Engineer: The target is a beta-lactamase from Arcobacteraceae, possibly a single domain: MKKIVLLLLFFITISFSKGVDDGVYALNDKDYKSAFQIFSKYAKYKNSFAEYNLGLMYYEGLWVKKDLKKAIFYFTNSANRGNLEAQNILAFIYYEGNKSLQNYKKALYWYEKASAQEDSIAQYYLAKFYLLGLGVKVNIKKAKDMFEKSCDNGYEKACIERDKLD

The starting design is a 78-residue minibinder: FKPRPQSPLAERVRKLGIRLKKAANPEDGKEIVRLFVLFRDSKGEEIREVLAEIKRRFGGLMTPEEIELLEEYARRAR

Where do they meet?

Analyst: The site is mostly helical. The binder's N-terminal loop lies along target residues including F49, Y52, L56, I89 and F92, while its first helix reaches target D21, Q117 and N153. All structures and outcomes here are model predictions, and experiments might show something different.

Engineer: What does R76H do in the binder's fourth helix?

Analyst: Predicted affinity rises. Arginine forms a salt bridge with target D22, whereas histidine rests against target Y25 and hydrogen-bonds to it. A compact polar ring may suit that aromatic neighbor. This candidate becomes the working design.

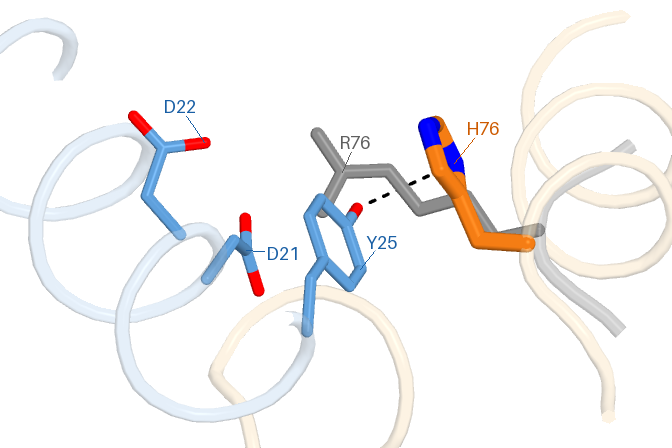
R76H near target D21, D22 and Y25, with the old side chain gray, the new one orange and target residues blue. Here and below, any dashes link polar atoms that lie close in one sampled model; some don't hold up in repeat predictions, and the text doesn't count them.

Engineer: And P8A, in the first helix?

Analyst: Predicted affinity is much higher. Proline touches target S17, V20, D21 and F49. Alanine keeps S17 and F49 and adds a backbone hydrogen bond to D21, probably because it has the amide hydrogen proline lacks. Binder H76 loses its hydrogen bond to target Y25, but the substitution carries forward.

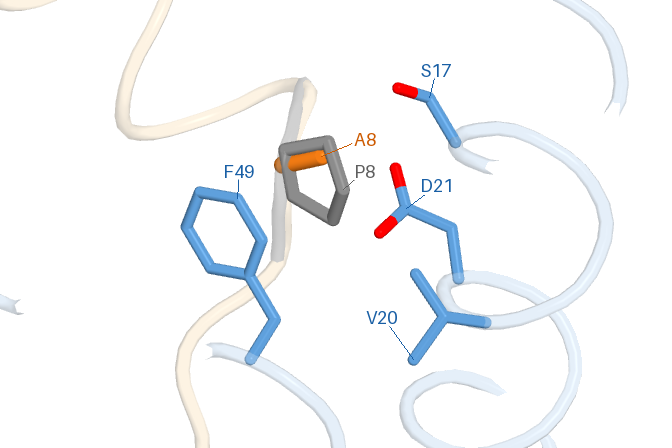
P8A with target S17, V20, D21 and F49.

Engineer: How does S7V fare in the loop?

Analyst: Predicted binding is sharply reduced. Serine sits against target D21 and V24, and valine keeps only D21. Binder L9 and R12 gain contacts around target S17 and T13, but the branched side chain may fit poorly here.

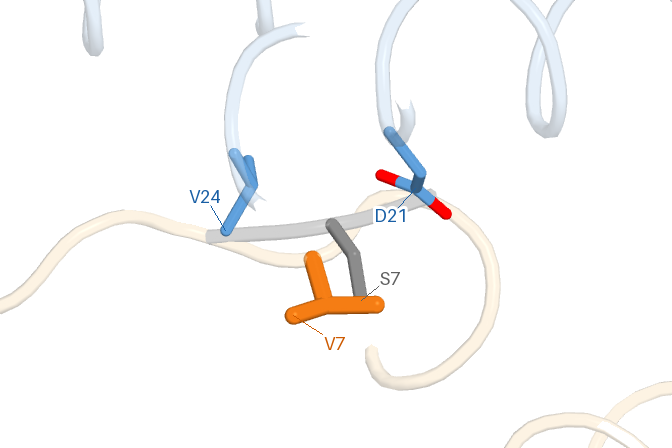
S7V beside target D21 and V24.

Engineer: What about P3F, earlier in that loop?

Analyst: Predicted binding is essentially unchanged. Proline contacts target L56, Y59 and I89, while phenylalanine meets N88, I89 and F92. Binder F1 also loses target I89, so gains and losses may cancel. The working design keeps proline.

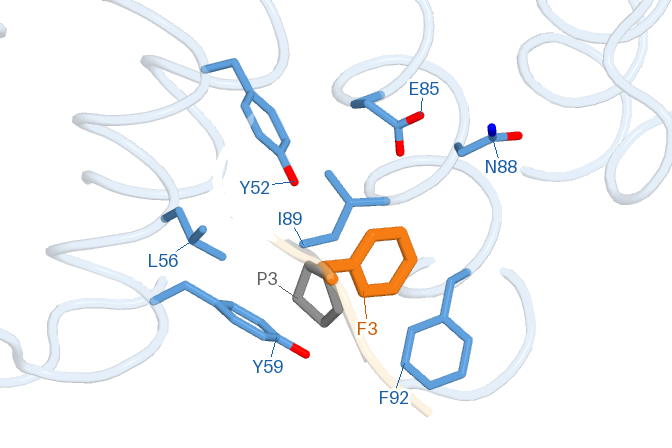
P3F among target L56, Y59, N88, I89 and F92.

Engineer: What happens with L9F in the first helix?

Analyst: Predicted affinity falls steeply. The backbone hydrogen bond to target D21 persists, and the ring adds contacts with target I14, S17 and K18. Among nearby shifts, binder S7 gains a hydrogen bond to target D21 but loses V24. The extra bulk may unsettle the loop despite the added contacts.

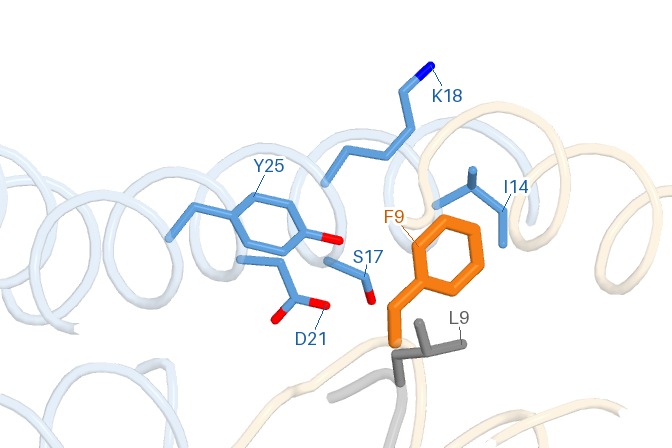
L9F with target I14, S17, K18 and D21.

Engineer: And R14L, further along that helix?

Analyst: This candidate scores far below the working design. Arginine lies against target L84 and hydrogen-bonds to the backbone of target Q117. Leucine only grazes L84, suggesting that the position needs reach and a hydrogen-bond donor.

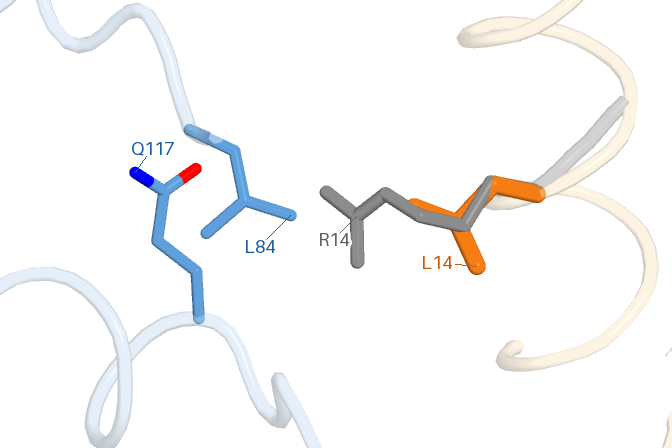
R14L near target L84 and Q117.

Engineer: How about E11F in the same helix?

Analyst: Predicted affinity is lower. Both glutamate and phenylalanine lean on target F49, so the contacts do not explain the drop.

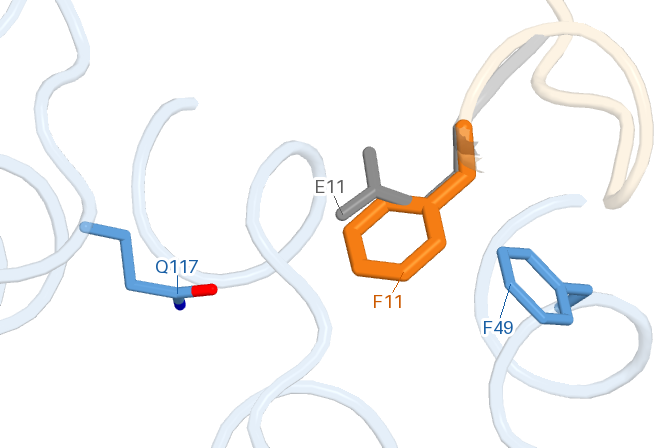
E11F with target F49 and Q117.

Engineer: Back in the loop, what does S7E do?

Analyst: It is computed to be strongly unfavorable. Glutamate keeps serine's contacts with target D21 and V24, and some appear elsewhere, but it brings a negative charge close to D21. Repulsion probably contributes, and together with valine it suggests a preference for a small residue.

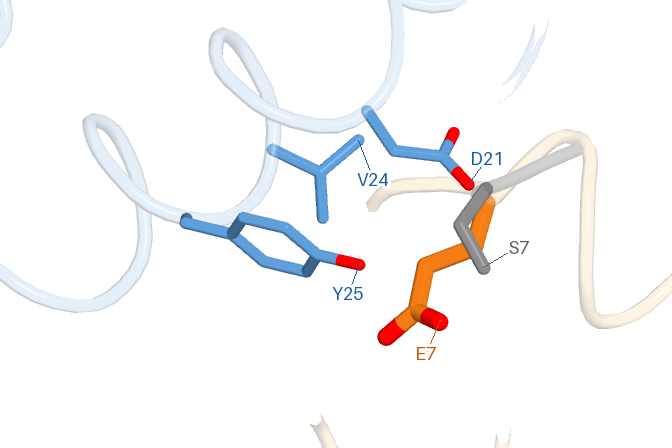
S7E alongside target D21, V24 and Y25.

Engineer: What comes of E11L in the first helix?

Analyst: Predicted binding is greatly reduced. Leucine touches target F49 as glutamate does, again leaving the cause unclear. Both hydrophobic replacements lose ground, so glutamate's charge or polarity may matter.

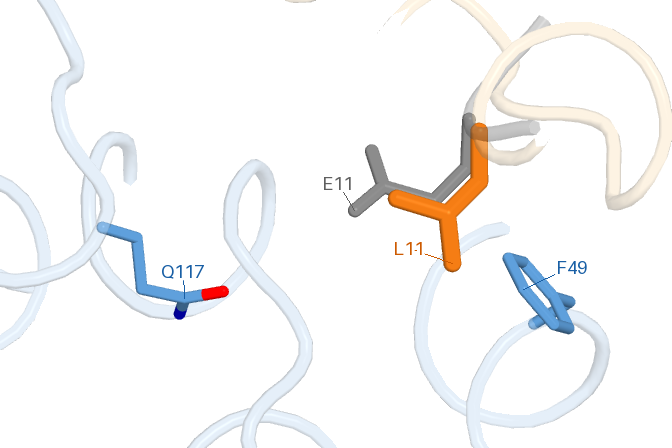
E11L near target F49 and Q117.

Engineer: And F1S, at the binder's N-terminus?

Analyst: Predicted affinity falls. Phenylalanine covers target N88, I89 and F92, whereas serine just brushes F92. It is likely too small and polar to cover this largely hydrophobic patch.

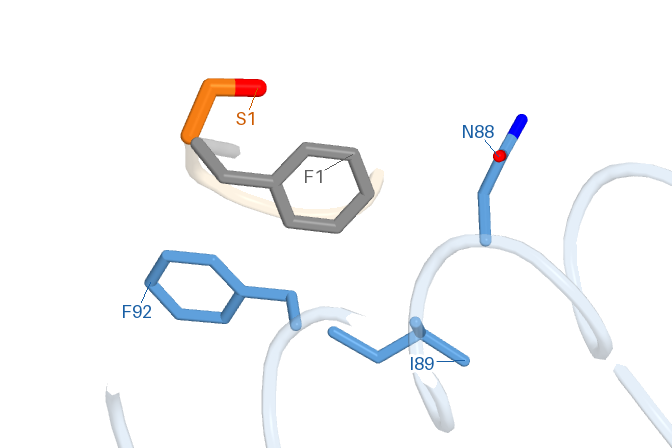
F1S with target N88, I89 and F92.

Engineer: How does the loop substitution P5L compare?

Analyst: Predicted affinity is far lower. Leucine retains proline's contacts with target L27 and L56 and adds V24. That does not account for the loss, though proline's ring may hold the loop in a useful shape.

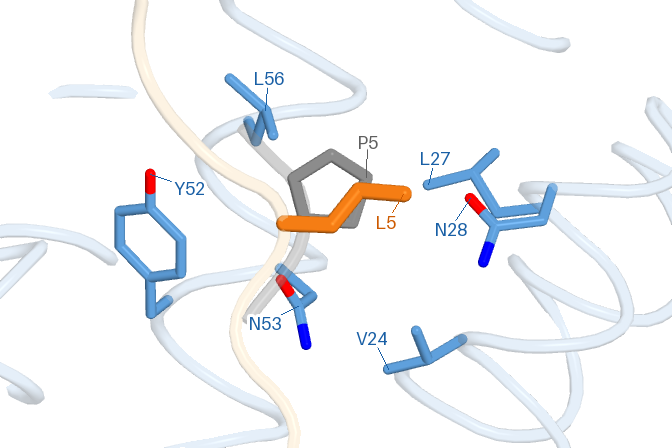
P5L among target V24, L27 and L56.

Engineer: What about L9N in the first helix?

Analyst: It scores below the working design. Either residue makes the backbone hydrogen bond to target D21, so the contacts offer no explanation. Leucine may support the helix better than asparagine while avoiding phenylalanine's bulk.

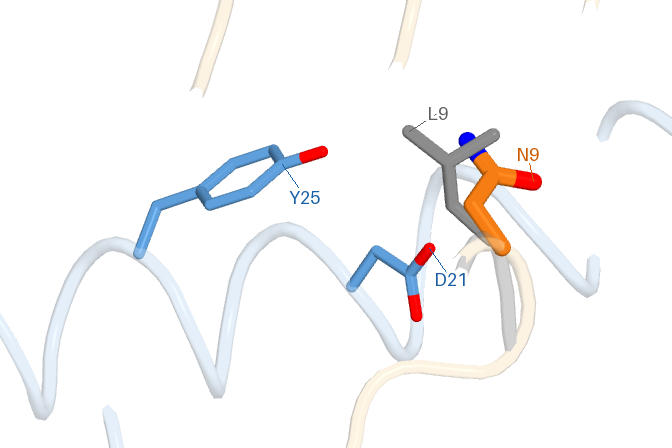
L9N beside target D21 and Y25.

Engineer: And Q6Y in the loop?

Analyst: Predicted binding is improved. Tyrosine keeps glutamine's contacts with target F49, Y52 and E85 and its backbone hydrogen bond to target N53, while giving up a hydrogen bond to target N83. Its broad ring may fill this partly aromatic site better. It joins the working design.

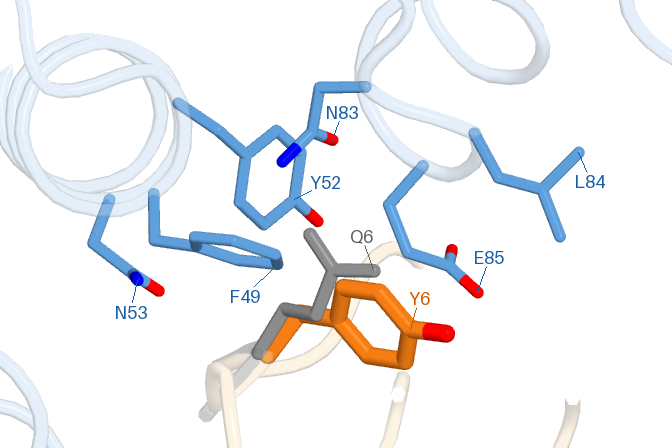
Q6Y with target F49, Y52, N53, N83 and E85.

Engineer: What does P3D do in the same loop?

Analyst: Predicted affinity falls sharply. Proline's contacts with target L56, Y59 and I89 disappear, and aspartate sits near the negatively charged target E60. Lost hydrophobic packing and repulsion are plausible causes, consistent with phenylalanine being tolerated.

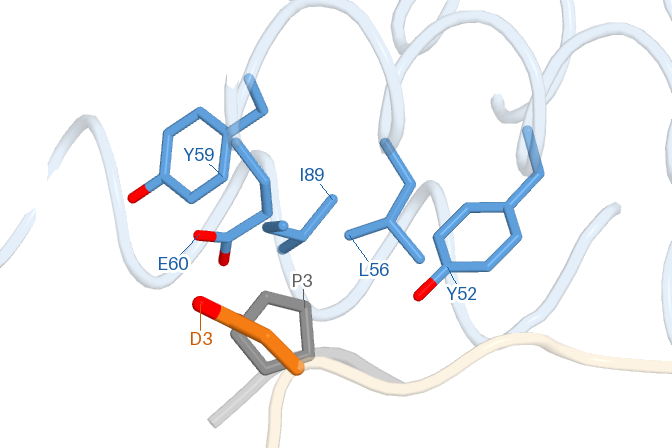
P3D near target L56, Y59, E60 and I89.

Engineer: How does Y6M fare, also in the loop?

Analyst: The substitution is computed to be unfavorable. Methionine still meets target F49, Y52 and E85, with the backbone hydrogen bond to N53 intact. The partners are the same, so any advantage of a rigid ring over flexible methionine or glutamine remains an inference.

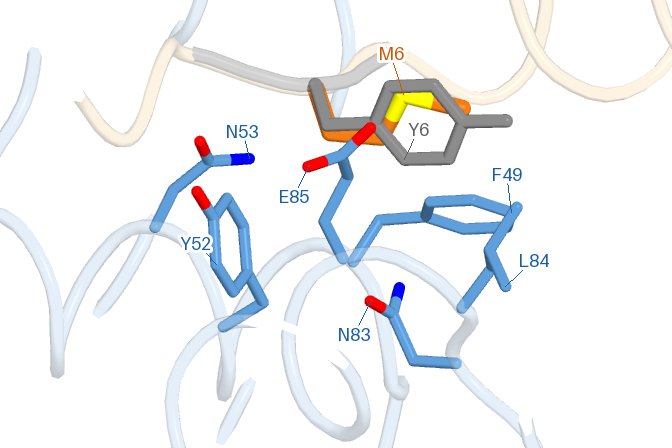
Y6M among target F49, Y52, N53 and E85.

Engineer: And the loop substitution R4Q?

Analyst: Predicted binding is about the same. Both residues hydrogen-bond to target Y52 through the backbone, which may be why the side chain matters little. Arginine stays.

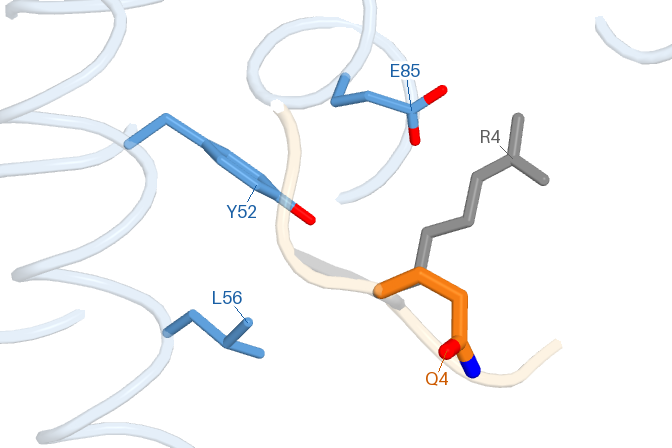
R4Q with target Y52, L56 and E85.

Engineer: Which design is best overall?

Analyst: The one combining R76H, P8A and Q6Y. Its predicted affinity is far higher than the starting design's, and its interface is modelled with confidence. Its sequence is: FKPRPYSALAERVRKLGIRLKKAANPEDGKEIVRLFVLFRDSKGEEIREVLAEIKRRFGGLMTPEEIELLEEYARHAR

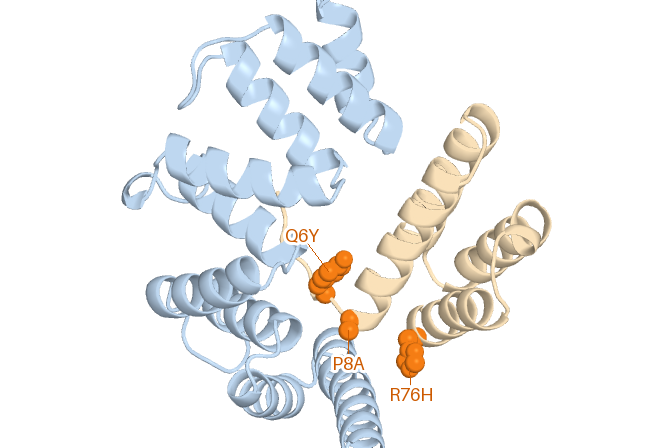
The final complex, with the target pale blue, the binder pale orange and the side chains changed by Q6Y, P8A and R76H as orange spheres.

Engineer: So what does this target want from a binder?

Analyst: The predictions favor a loop that lays rings along the target's hydrophobic surface: binder F1 against target I89 and F92, proline or phenylalanine at position 3, proline at 5, and tyrosine at 6 beside target F49 and Y52. Backbone hydrogen bonds from binder positions 4, 6, 8 and 9 appear to secure this stretch, and position 4 accepts arginine or glutamine.

Elsewhere on the binder, they favor small residues near target D21, serine at 7 and alanine at 8, followed by leucine at 9 and glutamate at 11. Arginine at 14 reaches the backbone of target Q117, and histidine at 76 rests on target Y25.

They disfavor acidic side chains beside target D21 or E60, extra bulk at binder positions 7 and 9, small polar replacements at 1 and 9, and hydrophobic replacements at 11 and 14. Added contacts alone do not ensure higher predicted affinity.